Interviewer: The target is an M67 family metallopeptidase from an unclassified euryarchaeote. What are the two sequences?

Designer: The target, numbered from one along the chain shown: MKEEPERDREASRPGDATSVQITKSVVEAIKRHGRETYPDEGCGFLLGPDATPRRIDEFRAARNIEAEDRDMRYRVDPAETLGLTKELSGSGREILGFYHSHPDHPARPSVTDLDRGFTWYTYVIVAVEKGRPVDLRAWSLDDRDGRRTFREVEIELV
The starting nanobody, numbered the same way rather than by an antibody scheme: QVQLQESGGGLVQAGGSLRLSCAASGSSSVIFMRGWYRQAPGKQRELLASIILMDRTDYADSVKDRFTISRDNAKNTVYLQINSLKPEDTAVYYCNSSDGFFFGGSEEYWGQGTQVTVSS

Here is the predicted structure of the unmutated complex.
């Protein structure tokens, strides 16, 4: 007899978790990328299996193609995003979140980040002060109570 | 260049259902259908349901047990099935899409909306 628990397993949002597992290699790759792209905002994709607890175990850098204000904004070519989704199709791996860097600003979401986030994803922001990564934090979007806020998520290094 | 047309709205009694459609045309490149919103008179526009990357769906808590988003790629159309309707669901329903899924630099496209009116 087939169980009907899949709807129950999908009821909770991964972004409601209080922690996320991120491998040490991903954390180091993100910091390196943020350093290398300074003073522009760096960006990229965070990958792993669709599992609970959420585990991010792969980083894919993306190119920031923003024409202006690249130290405060970023844009990823839609073709790059589409290519990655096609690559992952059928693999059991997912885009679990996104990284971007804040050159000379705190590792906290901006108002613009708040307007454009989705509750499913984990957002990792690295603060890069004068070319050095000094802080790295994870965030999830909470839209309960009709108000959109980012809530900090504890990183569990694995 | 992208044009979105919502349809399927109308007057329905409380407890009833409607299926809203959003057809996209005029696109020549990658377009990500993003979601359905609604706006009641005097209220802020509210995100209801999204299709995010890899066809995963996400819903606002207020509607997650009653609304279902789906997509027909062959018709370049996104649907919103809205069930167990209540008078407070009365609003203009909008769909949107984007030529980029992420923040910054993306253009958003909006339809003109379709009215849903739920009578008691």
């Amino acid at each position: 007899m087939k169980e009907e628990p899949e709807r129950d397993r999908e009821a909770s949002r991964p972004g409601d978790a209080t922690s996320v597992q991120i491998t040490k290699s991903v954390v180091e790759a993100i910091k390196r990328h943020g350093r290398e792209t300074y003073p522009d905002e760096g960006c990229g994709f965070l990958l792993g299996p669709d599992a609970t607890p959420r585990r991010i175990d792969e980083f894919r850098a993306a190119r920031n193609i923003e024409a202006e204000d690249r130290d405060m904004r970023y844009r990823v070519d839609p073709a790059e995003t589409l290519g990655l989704t096609k690559e992952l199709s059928g693999s059991g791996r997912e885009i679990l979140g996104f990284y971007h860097s804040h050159p000379d600003h705190p590792a906290r979401p901006s108002v613009t980040d708040l307007d454009r986030g989705f509750t499913w994803y984990t957002y990792v922001i690295v603060a890069v002060e004068k070319g050095r990564p000094v802080d790295l934090r994870a965030w999830s979007l909470d839209d309960r109570d009709g108000r959109r806020t980012f809530r900090e998520v504890e990183i569990e290094l694995v | 260049q992208v044009q979105l047309q919502e349809s399927g709205g109308g007057l329905v009694q409380a407890g009833g259902s409607l299926r809203l459609s959003c057809a996209a045309s005029g696109s020549s490149s990658v377009i990500f259908m993003r979601g359905w919103y609604r706006q009641a008179p005097g209220k802020q526009r509210e995100l209801l349901a999204s299709i995010i990357l890899m066809d995963r769906t996400d819903y606002a808590d207020s509607v997650k047990d009653r609304f279902t988003i789906s997509r027909d790629n062959a018709k370049n159309t996104v649907y919103l099935q809205i069930n167990s309707l209540k008078p407070e669901d009365t609003a203009v329903y909008y769909c949107n899409s984007s030529d980029g899924f992420f923040f910054g630099g993306s253009e958003e496209y909006w339809g003109q909306g379709t009215q849903v009116t739920v009578s008691s």
Every structure and every binding effect discussed here is computed, and none has been measured in a laboratory.

Interviewer: The first step makes two changes, V30I in CDR1 and G105D in CDR3. What happens?

Designer: The pair is predicted to bind better than the start, so it becomes the parent. V30 rests against the target's P78 and L82, and I30 reaches A79 as well. G105 offers only a backbone hydrogen bond to R75. D105 forms salt bridges with R73 and R116 and a backbone hydrogen bond with Y74, though it also sits near the like-charged E66. An acid facing two arginines is a likely source of the gain, but the changes aren't separated.

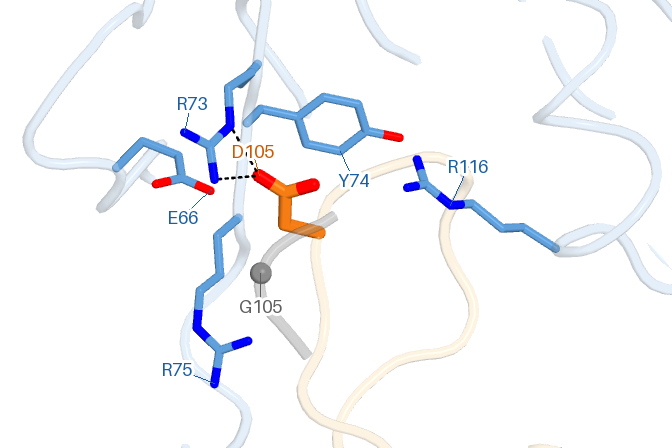
G105D, with the old side chain in gray, the new one in orange and target residues E66, R73, Y74, R75 and R116 in blue. Dashes in these pictures mark polar contacts in a single prediction; the description keeps to bonds found in a majority of the models.

Interviewer: The next step combines S50W and M54D, both in or beside CDR2, with F102Y in CDR3. How does it compare?

Designer: It is predicted to bind about as well as the parent, which stays. W50 leans on F118, as S50 does. M54 sits against T85 and L88, while D54 has only light contact there. Y102 leaves F45, Y74, V76 and F98 for F118 and Y121, and its backbone hydrogen-bonds to Y123. The gains and losses may simply offset each other.

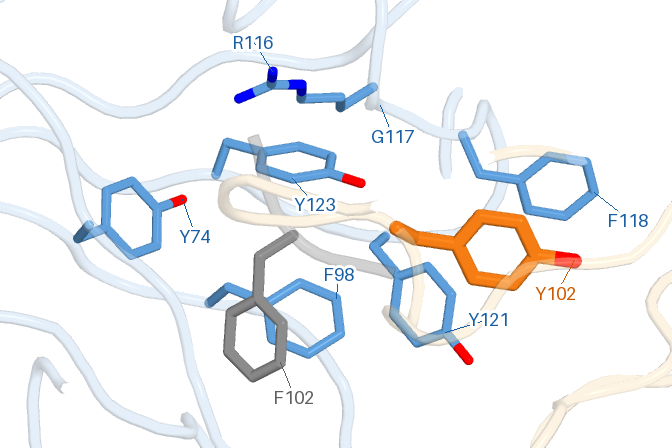
F102Y near target residues Y74, F98, R116, G117, F118, Y121 and Y123.

Interviewer: Now R34W in CDR1 and L53S in CDR2. R34 lies against F118, and L53 sits among T81, T85, I95 and F98. What do the predictions say?

Designer: This version is predicted to bind far worse, so the parent is unchanged. W34 loses its hold on F118. S53 keeps only a faint touch on T85 and gives up the backbone hydrogen bond to Y121. A small polar serine probably can't replace leucine's greasy contact, though W34 may share the blame.

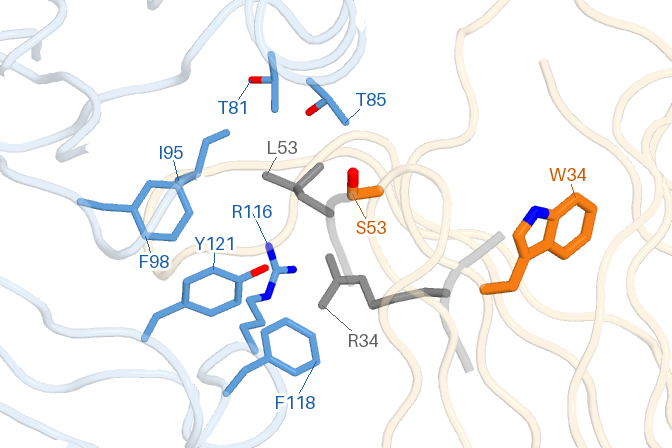
L53S and R34W near target residues T81, T85, I95, F98, R116, F118 and Y121.

Interviewer: This step changes three aromatics: F32L in CDR1, with F101L and F103Y in CDR3. What is the result?

Designer: There is no clear difference: it is predicted to bind about as well as the parent, which is kept. L32 still covers T81 and L82 and adds P78. L101 holds F98 but trades F118 for T81. Y103 keeps only Y74, losing H100, P109, D113, Y123, F150 and two backbone hydrogen bonds. The whole binder also shifts, and the contacts don't explain why such losses cost so little.

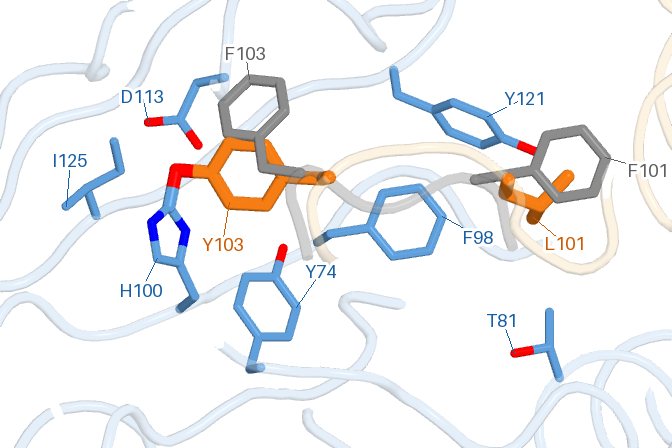
F103Y and F101L near target residues Y74, T81, F98, H100, D113, Y121 and I125.

Interviewer: What about F102W with F103L, neighbors in CDR3?

Designer: Together they are predicted to bind better, and this design becomes the parent. W102 keeps F102's contacts with F45, Y74, V76 and F98, then adds G44, A62 and a hydrogen bond to T81. L103 stays against H100, D113, Y123 and F150 and keeps its backbone hydrogen bonds to Y74 and R116. Contact widens around 102, but neither change can claim the gain alone.

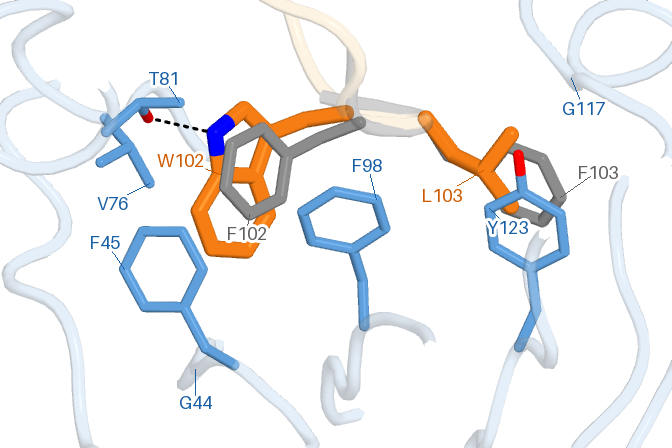
F103L and F102W near target residues G44, F45, V76, T81, F98, G117 and Y123.

Interviewer: Next come M54I in CDR2 and G104E in CDR3. G104 has no side chain, and its backbone hydrogen-bonds to Y74 and R116. What does the pair do?

Designer: It is predicted to bind far worse, and the parent holds. I54 leaves T85 and L88 for slight contact with E94. E104 rests on Y74 and H100 and hydrogen-bonds to H102, but it loses both backbone bonds and lies near E41 and D113. Repulsion between these negative charges is a plausible cost, though M54I isn't cleared.

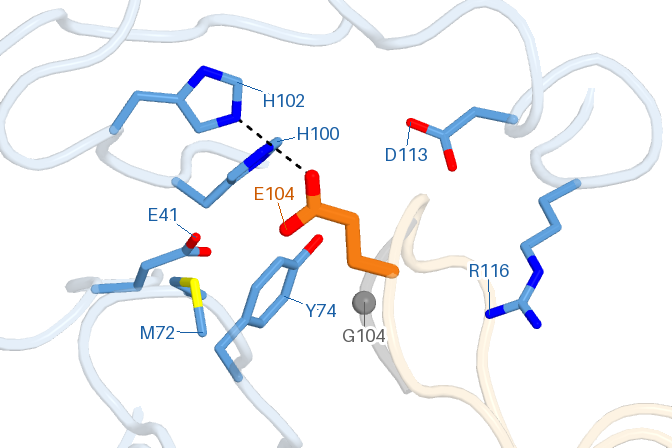
G104E near target residues E41, M72, Y74, H100, H102, D113 and R116.

Interviewer: The next three changes are T57I in CDR2, with W102G and D105P in CDR3. How do they fare?

Designer: Badly: the trio is predicted to bind far worse, so the parent remains. T57's hydrogen bond to the backbone of E10 disappears. G102 gives up nearly all of W102's contact, and P105 has neither the salt bridges to R73 and R116 nor the backbone bond with Y74. Losing the acid's charge probably hurts, but three changes at once leave the shares unknown.

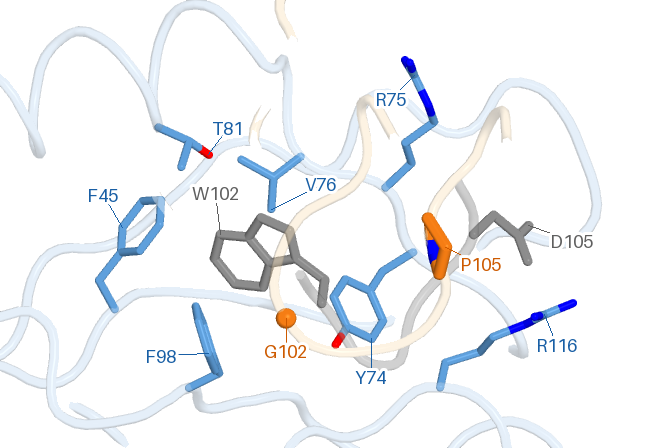
W102G and D105P near target residues F45, Y74, R75, V76, T81, F98 and R116.

Interviewer: Then Y59I in CDR2, with D99M and S106D in CDR3. What changes?

Designer: This combination, too, is predicted to bind far worse, and the parent stays. I59 loses Y59's contact with E10 but gains a backbone hydrogen bond to R13. M99 still touches P78 but can't keep D99's salt bridge with R75. D106 moves from slight contact with R75 to slight contact with R116. The missing charge pair at 99 is one likely cause among three changes.

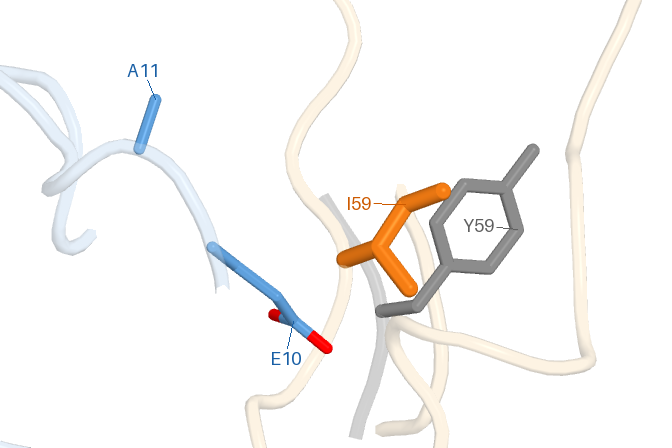
Y59I near target residues E10 and A11.

Interviewer: Now I52L and D58T in CDR2, plus G104P in CDR3. Does the binding change?

Designer: Hardly. It is predicted to bind about as well as the parent, which is retained. L52, a side chain of similar size and greasiness, keeps F118, W120 and Y121. T58 has only light contact where D58 hydrogen-bonds to T119. P104 loses the backbone bonds to Y74 and R116. The contacts don't show why those losses carry so little penalty.

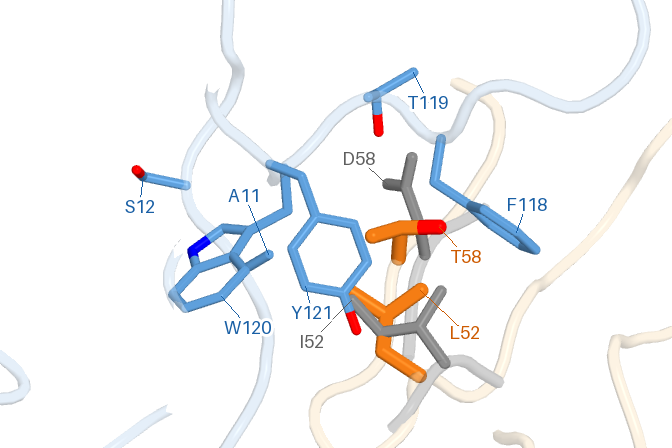
I52L and D58T near target residues A11, S12, F118, T119, W120 and Y121.

Interviewer: Two charged residues change next: R56P in CDR2 and D105S in CDR3. What is the outcome?

Designer: The double change is predicted to bind far worse, so nothing is carried forward. R56 forms salt bridges with D50 and E94 and lies against W120; P56 keeps only W120. S105 keeps the backbone bond with Y74 and hydrogen-bonds to E66, but loses the salt bridges to R73 and R116. Lost charge pairing at both sites is the likely reason, with the split unknown.

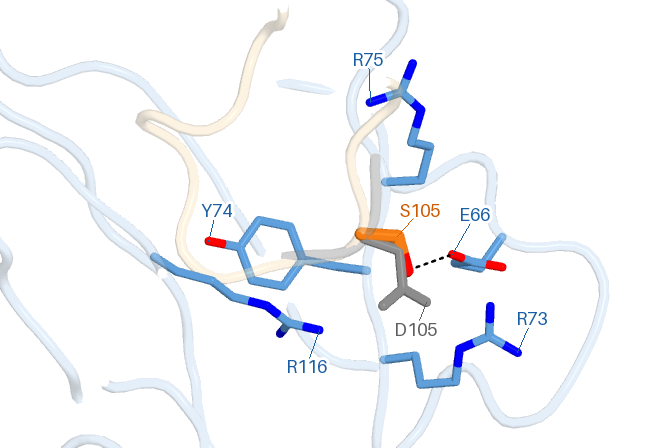
D105S near target residues E66, R73, Y74, R75 and R116.

Interviewer: What about R34Y in CDR1 with D99W and F101I in CDR3?

Designer: That set is predicted to bind far worse, and the parent is unchanged. Y34 loses F118, as W34 does earlier. W99 drops both the salt bridge with R75 and the contact with P78. I101 keeps F98 but not F118. Removing the acid opposite R75 is again a plausible cost, but not an isolated one.

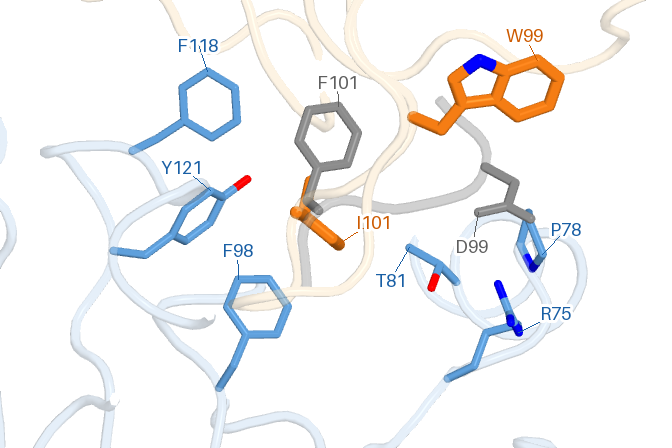
F101I and D99W near target residues R75, P78, T81, F98, F118 and Y121.

Interviewer: The next step pairs I52W in CDR2 with D99E in CDR3, so one side chain grows and the other keeps its charge. What follows?

Designer: It is predicted to bind worse, and the parent stays. Yet W52 still meets F118, W120 and Y121, and E99 still has its salt bridge with R75 and its contact with P78. Nearby, D58 loses its hydrogen bond to T119 and Y59 loses E10. The contacts at the changed positions don't explain the drop.

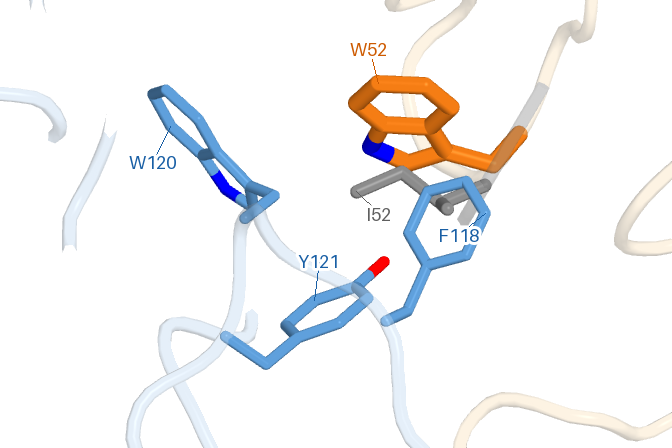
I52W near target residues F118, W120 and Y121.

Interviewer: Y59R in CDR2 and S106T in CDR3 come next. Does a positive charge at 59 matter?

Designer: Not visibly: the pair is predicted to bind about as well as the parent, which is kept. R59 turns Y59's contact with E10 into a salt bridge and adds a backbone hydrogen bond to R13. T106 touches R75 as lightly as S106 does. The opposite charges suit each other, but the new pairing brings no clear predicted gain.

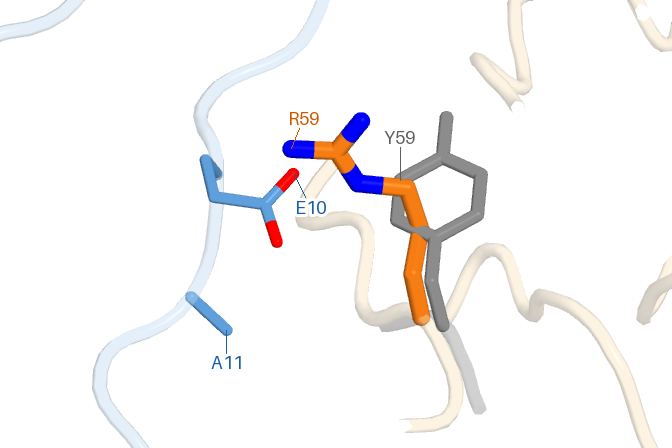
Y59R near target residues E10 and A11.

Interviewer: Now R56F and T57K in CDR2, with S106Y in CDR3. What do they do?

Designer: They are predicted to bind worse, so the parent stands. F56 lies against A11, D50, E94 and W120 but can't form R56's salt bridges. K57 swaps the hydrogen bond to E10's backbone for a slight touch on E6. Y106 gains contact with R116 and a hydrogen bond to its backbone. Losing the positive charge at 56 probably matters, though it isn't tested alone.

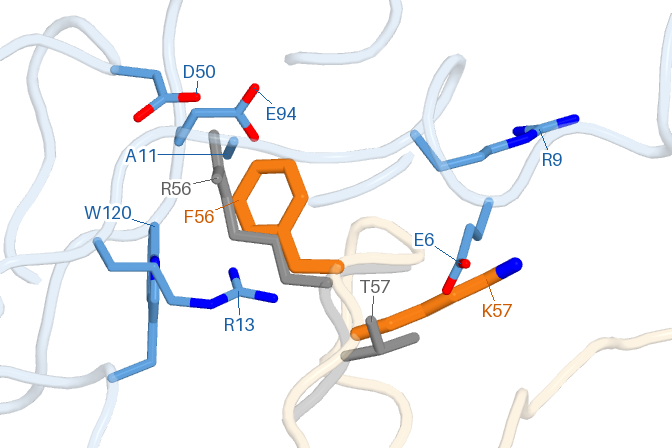
R56F and T57K near target residues E6, R9, A11, R13, D50, E94 and W120.

Interviewer: F101L and L103M, both in CDR3, are next. How do they compare?

Designer: They are predicted to bind about as well as the parent, and it stays in place. L101 gives up F118 for Y121 and gains a backbone hydrogen bond to Y123. M103 keeps H100, D113, Y123, F150 and its backbone bonds. Both swaps preserve greasy character, which may be why little changes, though the pose shifts and L53 loses T81.

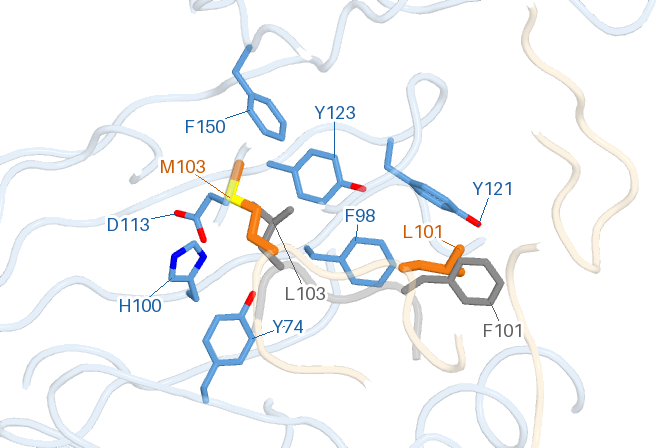
L103M and F101L near target residues Y74, F98, H100, D113, Y121, Y123 and F150.

Interviewer: This step changes three neighbors in CDR3: G100N, F101L and W102A. W102 has wide contacts, so what does alanine do?

Designer: The trio is predicted to bind better, and it becomes the parent. A102 keeps only F98, losing G44, F45, A62, Y74, V76 and T81. L101 holds F98 and F118, adds Y121 and gains a backbone hydrogen bond to Y123. N100 just grazes F118. The contacts don't explain why giving up so much at 102 goes with a gain, and no single change earns the credit.

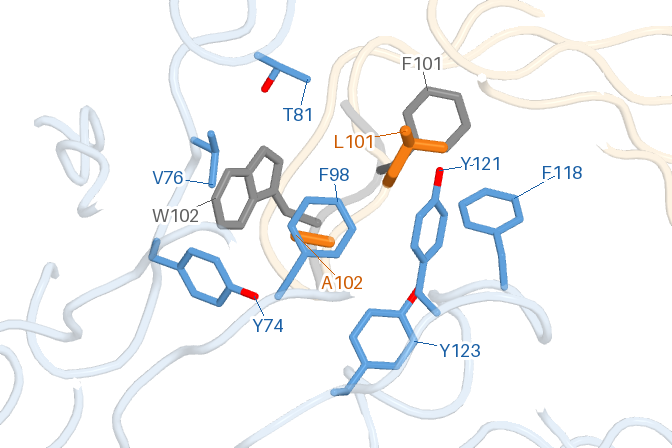
W102A and F101L near target residues Y74, V76, T81, F98, F118, Y121 and Y123.

Interviewer: Next, F32Y in CDR1 and G104Q in CDR3. Is this a gentle step?

Designer: No, it is predicted to bind far worse, and the parent remains. Y32 keeps F32's contacts with P78, T81 and L82. Q104 loses the backbone bond to Y74, yet its side chain lies on Y74 and R75 and hydrogen-bonds to V76's backbone. Those added contacts don't account for the drop, and the two changes aren't separated.

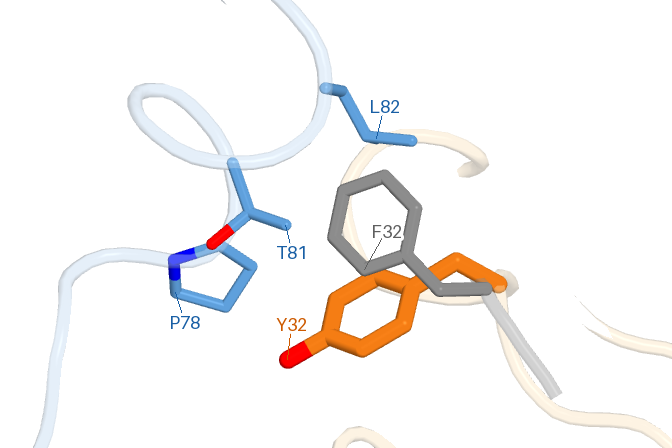
F32Y near target residues P78, T81 and L82.

Interviewer: And F32N in CDR1 with N100G and L101I in CDR3?

Designer: This one is predicted to bind about as well as the parent, so nothing is carried forward. N32 hydrogen-bonds to P78's backbone and still touches T81, but loses L82. G100 loses N100's slight contact with F118. I101 keeps F98 and gains T81, but drops F118, Y121 and the backbone bond to Y123. D58 also loses its salt bridge with R13 while moving away from the like-charged D143, so losses and relief may balance.

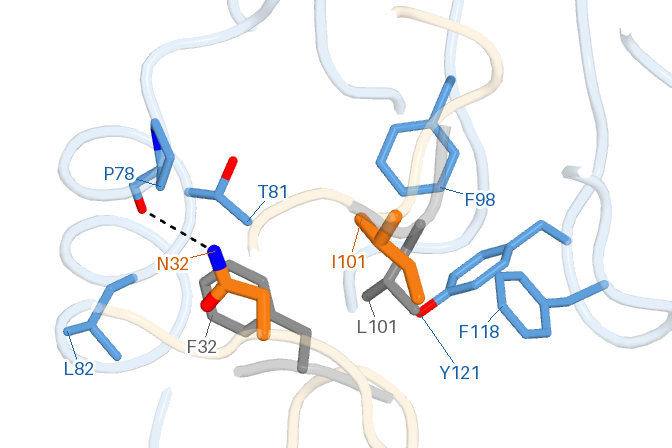
L101I and F32N near target residues P78, T81, L82, F98, F118 and Y121.

Interviewer: Which design stands as the overall best?

Designer: It is the parent carrying V30I, G100N, F101L, F102A, F103L and G105D relative to the start. It is predicted to bind far better than the starting nanobody, in a confidently modelled pose.
The final sequence: QVQLQESGGGLVQAGGSLRLSCAASGSSSIIFMRGWYRQAPGKQRELLASIILMDRTDYADSVKDRFTISRDNAKNTVYLQINSLKPEDTAVYYCNSSDNLALGDSEEYWGQGTQVTVSS

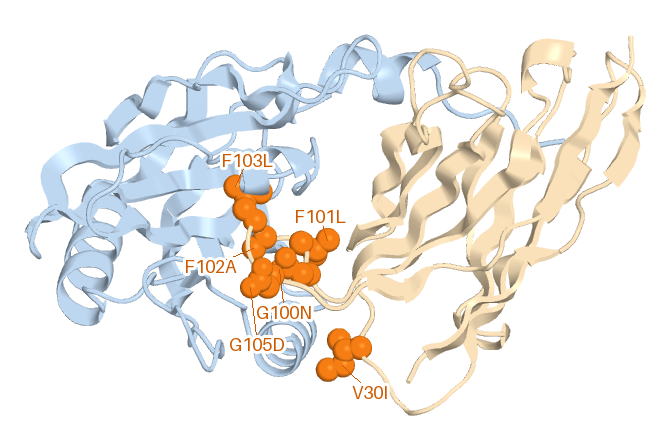
The whole final complex, with the target in pale blue, the binder in pale orange and the side chains that differ from the start as orange spheres.

Interviewer: So what does this target want from a binder?

Designer: The predictions favor charges placed opposite the target's own. An acid at 105 faces R73 and R116, and both steps that remove it are predicted to be far worse. An arginine at 56 faces D50 and E94, and both replacements go with weaker predicted binding. An acid at 99 faces R75; aspartate is the safer choice, since even glutamate appears in a losing pair. All of these losses come with other changes, so the evidence is suggestive.

Between the charges, the surface wants greasy side chains. Leucine at 103 sits among H100, Y123 and F150, and methionine seems tolerated. Position 101 favors leucine against F98, F118 and Y121. At 52, isoleucine or leucine suits F118, W120 and Y121, while tryptophan goes with a predicted loss. Leucine at 53 looks worth keeping over serine. Position 32 is more forgiving, since leucine and asparagine both appear in steps that hold level.

Interviewer: And what should a designer avoid?

Designer: Avoid glutamate or glutamine at 104, where glycine is the safer choice and proline appears tolerated. Avoid tryptophan or tyrosine in place of R34. Each of these appears only in far weaker predicted combinations, never alone. Don't assume more contact is better either: at 102, tryptophan and then alanine each arrive in an improving step, so a large side chain there isn't essential.